# Fitting a helical minibinder to a patchwork of greasy and charged side chains

A surface that mixes hydrocarbon with charge poses an awkward problem: a binder has to cover the nonpolar patches without stranding the polar groups beside them. The target here, a phospholipid transport system transporter-binding protein from Kushneria, offered such a surface to an 83-residue minibinder. All structures and binding outcomes were computed, and none was measured.

Target sequence: METLLERKEVCLQAEAGTLRVTGFPDFDDAAELARAGVSWLESQSCAVTFDACGVHRISSAMLSVMLEWMRAAQRLSLSVDRIVLSERLHELIELADLSEVFPVESETC

Starting binder: MSERYREILREMKEDILDYLRRVLSSDQYRRIREAFEEIRNDPRLQVAALYAVFRVVGEYGPENPEKLYDRIMKIIDEILGSR

Modelled complex:
């Protein structure tokens, strides 16, 4: 377990090809979370997983972060094998008509 | 459009506007809010605008509010001009 970014209410961690966010990301944190995750992705090869199960409060900031991570993975030719979302974040993606931006099967916690 | 879909759009808009109110000047925030008011009755334009703003906020942090504002308004103006 490696901590990539730690704030008062949000934490970004990496473990065995999985990028995990927990807590309550806000738009104040979005650009830093995006950059920290992209920096980690640049050290990966083959396949990664994005896990946002620990994000519970309704906020679209995590959507902003996930978009940047998906774009980076595509640029780096990484396979995004799994995207694990809280029920609320899954709703935001589906109802905002962004399912095509997330081409892998997303999972609800 | 379903009530759930309208609720989600409202929440996304309020989240981003609350953030922008805190990081931009009052005048800049007002201009962005007015732009969203112009499209309040067009869900497709609202989604396009929100998605564009979300991308800008993910690219530019709060440390450069003038750049953040300029990029947001450029995209919003393009969306409004496409009507």
């Amino acid at each position: 377990m490696e901590t990539l970014l730690e704030r008062k209410e949000v934490c970004l961690q990496a473990e065995a090809g999985t990028l995990r966010v927990t807590g309550f990301p806000d738009f104040d944190d979005a650009a830093e979370l995006a950059r920290a995750g992209v920096s980690w992705l640049e050290s990966q090869s083959c396949a990664v997983t994005f896990d946002a199960c620990g994000v519970h409060r309704i906020s679209s900031a995590m959507l902003s972060v996930m978009l940047e991570w998906m774009r980076a993975a595509q640029r780096l030719s990484l396979s995004v094998d799994r995207i694990v979302l809280s029920e609320r974040l899954h709703e935001l993606i589906e109802l905002a008509d962004l399912s095509e931006v997330f081409p892998v099967e997303s999972e609800t916690c | 459009m379903s009530e759930r879909y309208r609720e989600i759009l409202r929440e996304m808009k309020e989240d981003i506007l609350d953030y922008l109110r805190r990081v931009l000047s009052s005048d800049q925030y007002r201009r962005i809010r007015e732009a969203f008011e112009e499209i309040r009755n067009d869900p497709r334009l609202q989604v396009a605008a929100l998605y564009a703003v979300f991308r800008v906020v993910g690219e530019y942090g709060p440390e450069n509010p003038e750049k953040l504002y300029d990029r947001i308004m450029k995209i919003i103006d393009e969306i409004l001009g496409s009507r």

At the outset, the binder's helix 1 ran from the target's L92 and L95 to its F27 and D28. Binder helix 3 lay across the target helix bearing S60, S64 and E68. Each step mutated the incumbent, meaning the best design so far.

## Helix 3 and the charged rim

Step 1 introduced F54Q and G58V, which presumably made the binder far superior to the starting design at binding the target. Binder F54 had rested against the target's F27, S60, L63 and S64. Q54 still touched F27 and hydrogen-bonded to both serines, a natural role for an amide. G58 had offered only a backbone hydrogen bond to target S64, whereas V58 filled space against S64 and E68. The like-charge approach of binder E59 to target E68 also disappeared. Either mutation could have driven the gain, and both were carried forward.

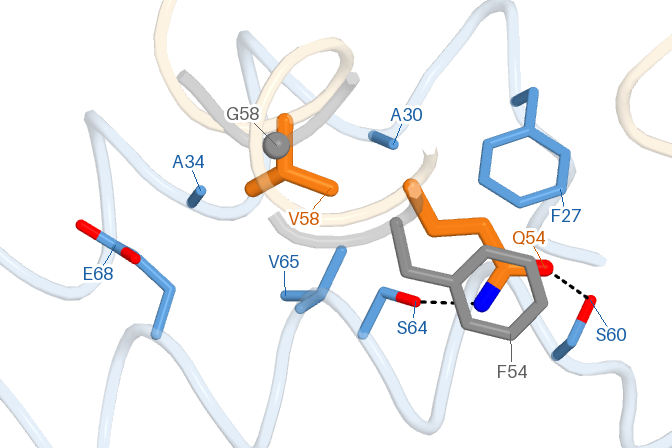
F54Q and G58V near target F27, S60, S64 and E68, with old side chains gray, new ones orange and target residues blue. Dashes in these pictures mark polar contacts in a single prediction; some don't hold up in repeat predictions, and the text doesn't count them.

Step 2 tried R22A with Y60F, and predicted affinity fell relative to the incumbent. Binder R22 had formed a salt bridge with target D28, which alanine could not replace. Binder position 60 only grazed target R35, with or without its hydroxyl. The lost bridge was the likelier cause, and neither mutation was kept.

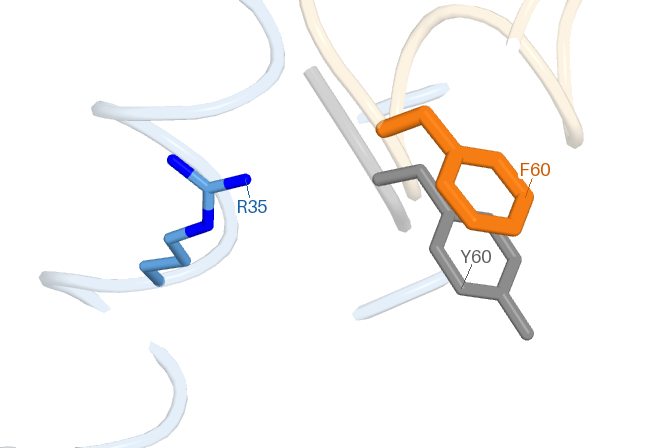
Y60F beside target R35.

For V47K, in step 3, predicted binding was higher. Binder V47 had simply leaned on target A96. Lysine hydrogen-bonded to the backbone of target A96 and D97 and made a salt bridge with D97. Where a helix gives way to a loop, backbone carbonyls are often exposed, and with an acid nearby they plausibly suited an ammonium group. Binder Y51 lost contact with target L67, while binder R4 left the like-charged target R88 and settled against L95. This variant became the incumbent.

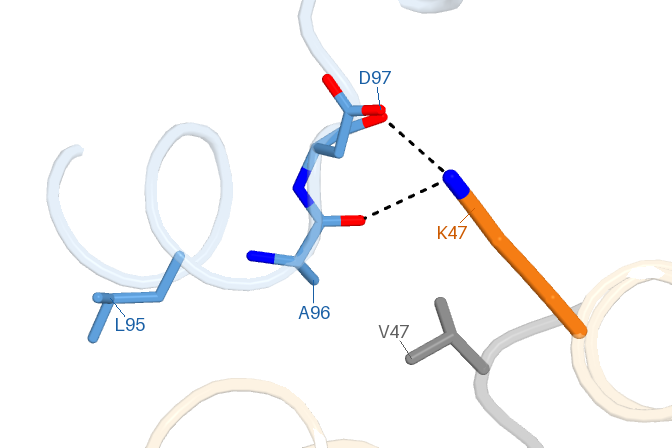
V47K with target L95, A96 and D97.

## Positions 57 and 58 and the surrounding interface

Step 4 paired V58I with E59S, which would probably have compromised binding severely. Binder V58 sat against the target's S64, V65 and E68, and isoleucine added A30. Serine gave up the faint contact of binder E59 with target R35, and binder Y60 lost its backbone hydrogen bond to that arginine. The larger side chain may have nudged the helix, though E59S could also have been responsible. The incumbent stayed.

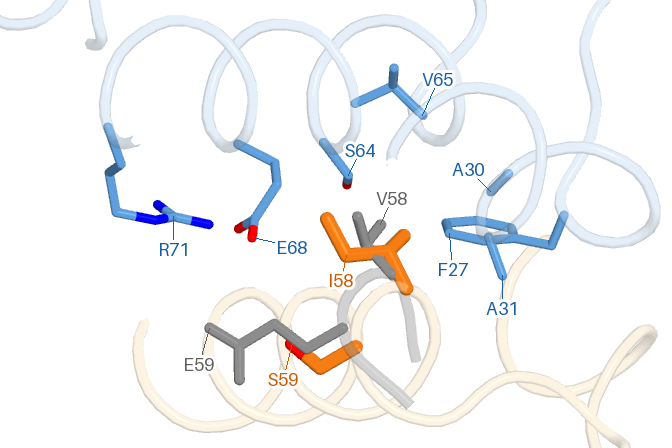
V58I and E59S near target A30, S64, V65 and E68.

The V57I variant of step 5 was predicted to bind worse and was set aside. Binder V57 only brushed the target's F27 and A31, while isoleucine pressed against F27. The contacts did not explain the loss, but this lone mutation showed that added hydrophobic contact need not help.

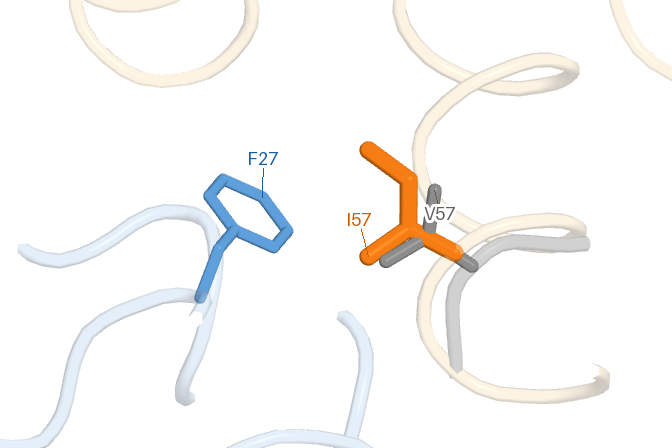
V57I beside target F27.

In step 6, the calculations indicated that Y5F with V58A strongly disfavored complex formation. Binder A58 still reached target S64 but lost V65 and E68, presumably leaving a gap. Binder F5 kept target L95 but lost A96, and binder R4 slipped off L95. Both mutations were dropped, with their separate effects unresolved.

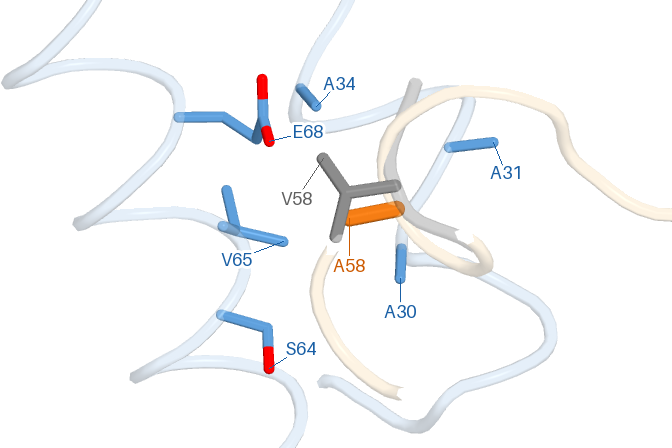
V58A facing target S64, V65 and E68.

Step 7 combined M12N and K47E, presumably making the binder far inferior to the incumbent. Binder M12 had lain against target S60, and the shorter asparagine only skimmed S59 and S60. Glutamate at binder position 47 held no lasting contact, as expected for an acid offered to target D97 and backbone carbonyls. Binder I8 traded target L95 for L92, and the links from binder Y51 to target L98 and binder Y60 to target R35 vanished. Charge reversal was the obvious suspect, though not isolated, and the pair was rejected.

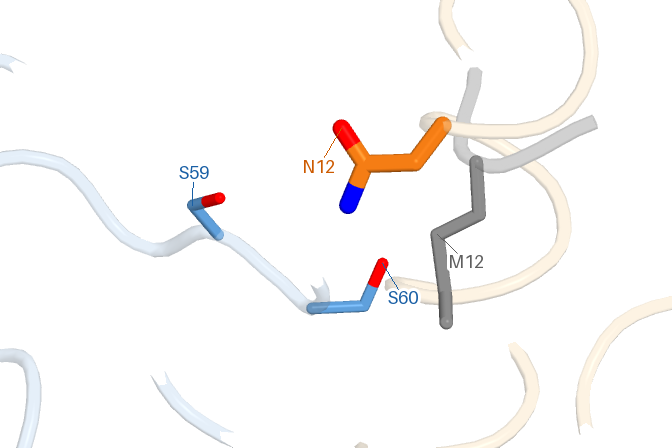
M12N near target S59 and S60, with the old binder laid onto the new pose.

Step 8 brought R55E and V58L, and modelled affinity dropped sharply. Binder R55 had lain against target R71 despite their like charges, and glutamate turned this into a salt bridge. Binder L58 reached the target's A30 and A34 but lost E68, and the bond from binder Y60 to target R35 broke again. An attractive new ion pair was not enough, perhaps because leucine fitted poorly where valine had been. The incumbent stood.

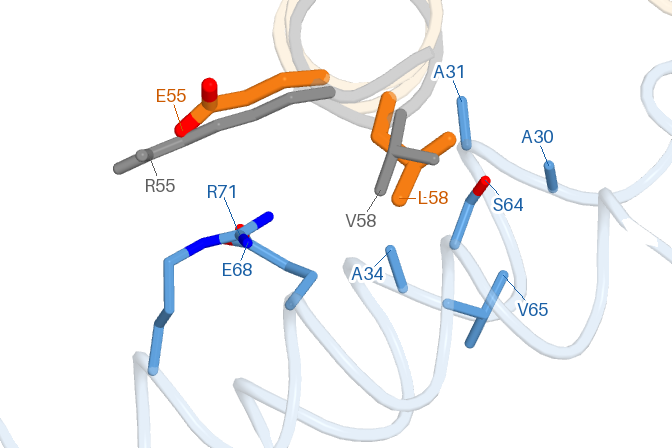
R55E and V58L near target A30, A34, E68 and R71.

## Helix 1 along the hydrophobic patches

For I8F with K47I, in step 9, predicted binding was lower. Binder position 8 exchanged target L95 for L92, and I47 found no stable partner in place of the lysine's bonds to target A96 and D97. Binder R4 approached target R88, and binder Y60 released target R35. New contacts from binder Q54 to target S64 and binder V57 to target F27 apparently did not compensate, and neither mutation was retained.

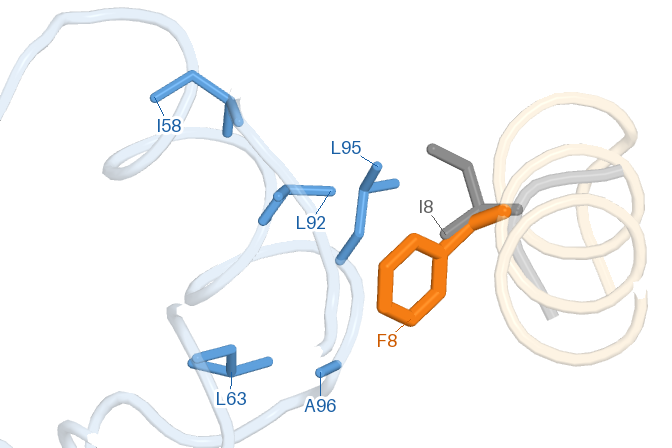
I8F among target I58, L63, L92, L95 and A96.

Step 10 made Y19F and V57I, which would probably have compromised binding. Either ring at binder position 19 lay against the target's F27 and D28, and binder I57 again pressed on F27. Binder R55 gained a salt bridge to target E68, while binder R4 neared target R88. Since V57I alone had been unfavorable, it could account for the result. The incumbent was unchanged.

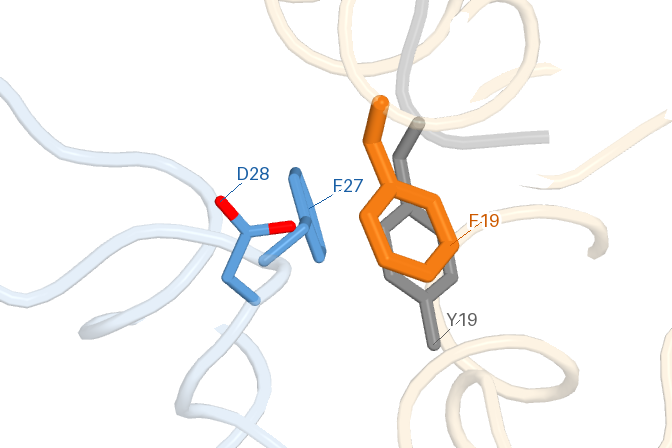
Y19F beside target F27 and D28.

The Y19F and D77E variant of step 11 was predicted to bind about as well as the incumbent, which it did not replace. Binder F19 preserved the contacts with target F27 and D28, binder V57 moved against F27, and position 77, on binder helix 4, stayed out of the interface. This suggested that the hydroxyl of binder Y19 was dispensable, and it strengthened the case against V57I.

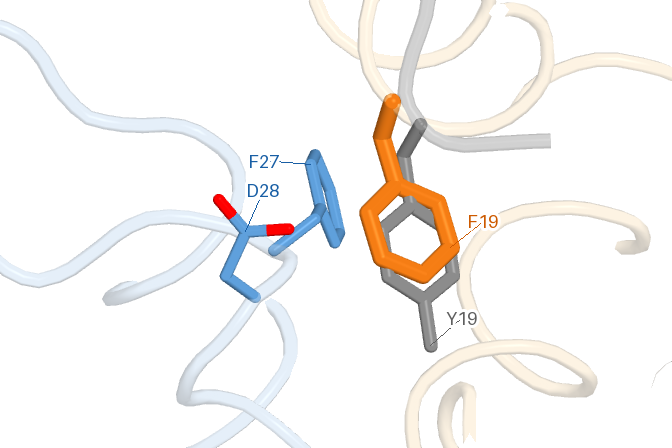
Y19F with target F27 and D28, in the variant also carrying D77E.

In step 12, R4Q with R22I was calculated to disfavor the complex strongly. Binder Q4 still touched target L95, as arginine had, but binder I22 lost the salt bridge to target D28, and the pose shifted. That bridge may have helped hold helix 1 in register, although R4Q removed a positive charge too. Both were discarded.

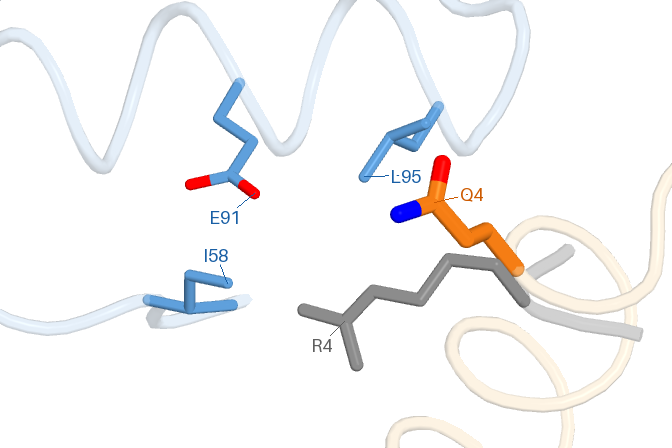
R4Q near target I58, E91 and L95.

Step 13 introduced Y5F and E11F, presumably making the binder superior to the incumbent at binding the target. Binder F5 kept target A96 but let go of L95. Binder E11 had lacked a steady partner, and F11 lightly touched target I58. Binder I8 now added the target's L92 and A96 to L95, while binder Y51 moved from target L98 to L67. A less polar helix face may have seated better on this greasy patch. Both mutations were carried forward, and the presence of Y5F here pointed to V58A as the main problem in step 6.

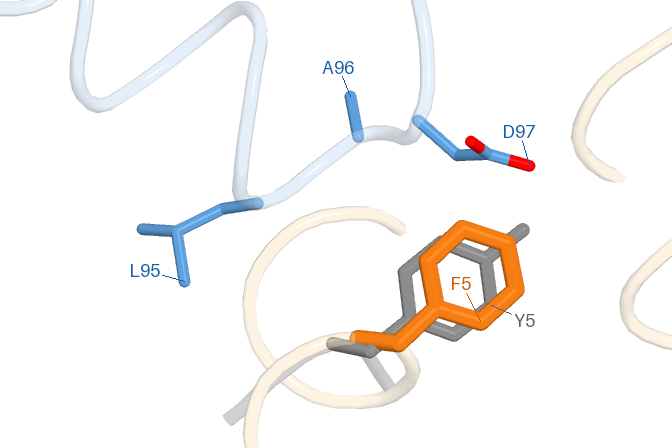
Y5F near target L95, A96 and D97.

## The periphery and the contact helices

Step 14 tested R31Q, and predicted affinity was neither raised nor lowered. This position on binder helix 2 had no sustained target contact before or after, so its charge probably mattered little. The incumbent kept its arginine.

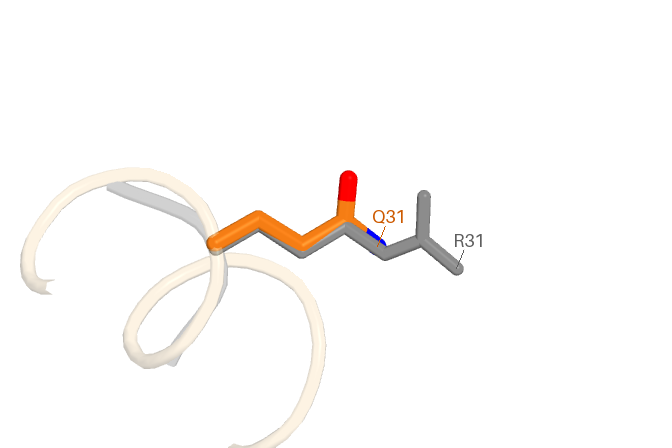
R31Q, with no target residue close enough to be drawn.

For R22Q with E59M, in step 15, computed binding was lower. Binder Q22 only grazed target D28, and a neutral amide cannot form a salt bridge. Binder position 59 swapped a faint contact with target R35 for one with E68, and binder R55 gained a bridge to E68. The pair was dropped. Every replacement of binder R22 had now accompanied a predicted loss, though always alongside another mutation.

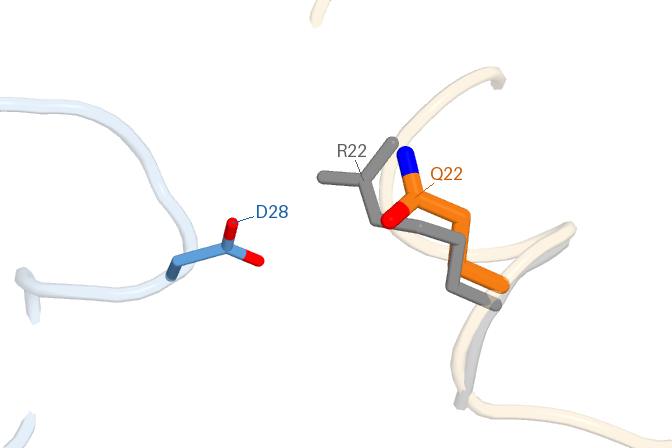
R22Q beside target D28.

Step 16 made K47Y, which would probably have compromised binding severely. Tyrosine lay against target L98 but gave up the lysine's salt bridge and backbone hydrogen bond to target D97. Binder I8 also lost target A96, while binder V57 gained target F27. With valine, glutamate and isoleucine, this suggested that the position needed positive charge more than bulk. Lysine stayed.

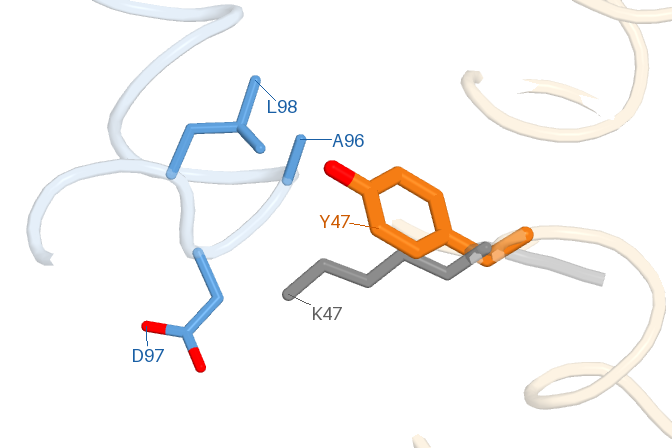
K47Y near target A96, D97 and L98.

The Y19M and V58Y variant of step 17 was predicted to bind far worse and was rejected. Binder Y19 had covered the target's F27 and D28, and binder V58 its S64, V65 and E68, but the variant could not be placed reliably, so its contacts were unknown. Tyrosine was plausibly too large for the valine's niche, though losing the ring at position 19 may have contributed.

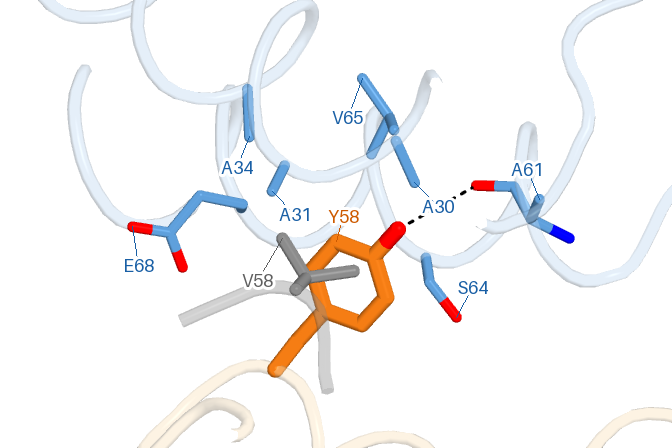
V58Y near target A30, A34, S64, V65 and E68.

In step 18, the calculations indicated that I8A with V57I disfavored complex formation. Binder A8 retained the target's L95 and A96 but no longer reached L92, and binder I57 again leaned on target F27. Because V57I was unfavorable alone, the cost of shortening I8 remained uncertain. Neither was kept.

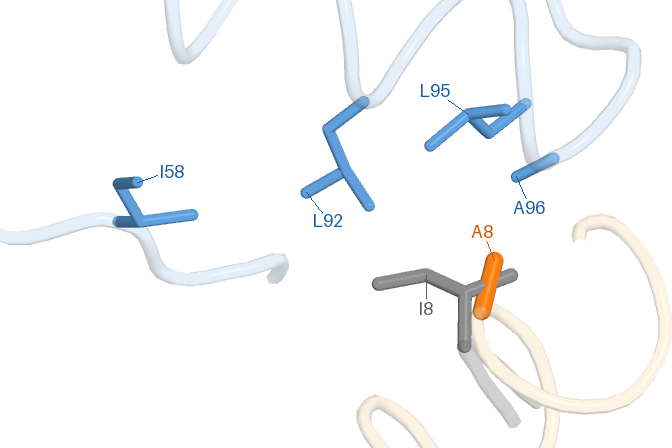
I8A facing target I58, L92, L95 and A96.

## The whole interface

The best design came from step 13 and carried Y5F, E11F, V47K, F54Q and G58V. It was predicted to bind far better than the start, with a confidently modelled interface.

Final binder: MSERFREILRFMKEDILDYLRRVLSSDQYRRIREAFEEIRNDPRLQKAALYAVQRVVVEYGPENPEKLYDRIMKIIDEILGSR

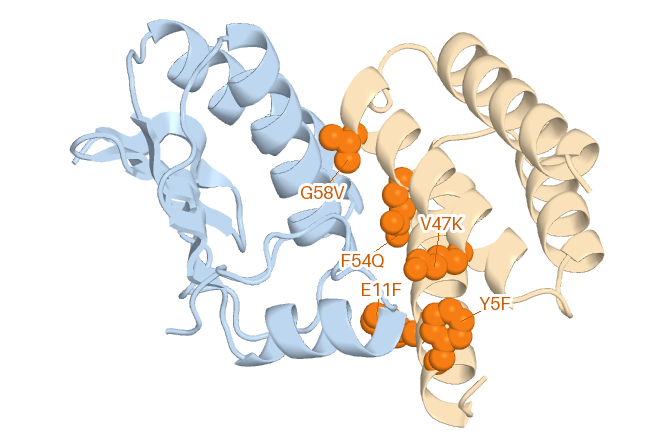
The final complex, with the target pale blue, the binder pale orange and side chains that differ from the start as orange spheres.

On binder helix 3, the predictions favored lysine at position 47 for target D97 and its backbone, the clearest single-mutation gain. They also favored glutamine at 54, bonding to target S60 and S64, together with a compact valine at 58 against S64, V65 and E68. On binder helix 1, they favored nonpolar side chains at 5, 8 and 11 around the target's L92, L95, A96 and I58, an aromatic ring at 19 over target F27, and arginine at 22 for target D28, although these were inferred from paired mutations.

The predictions argued against acidic or hydrophobic residues at binder position 47, isoleucine at 57 and, less directly, removing the charge at 22 or making 58 smaller or larger than valine. Overall, they favored matching this target's acids with bases and covering its nonpolar patches without excess bulk.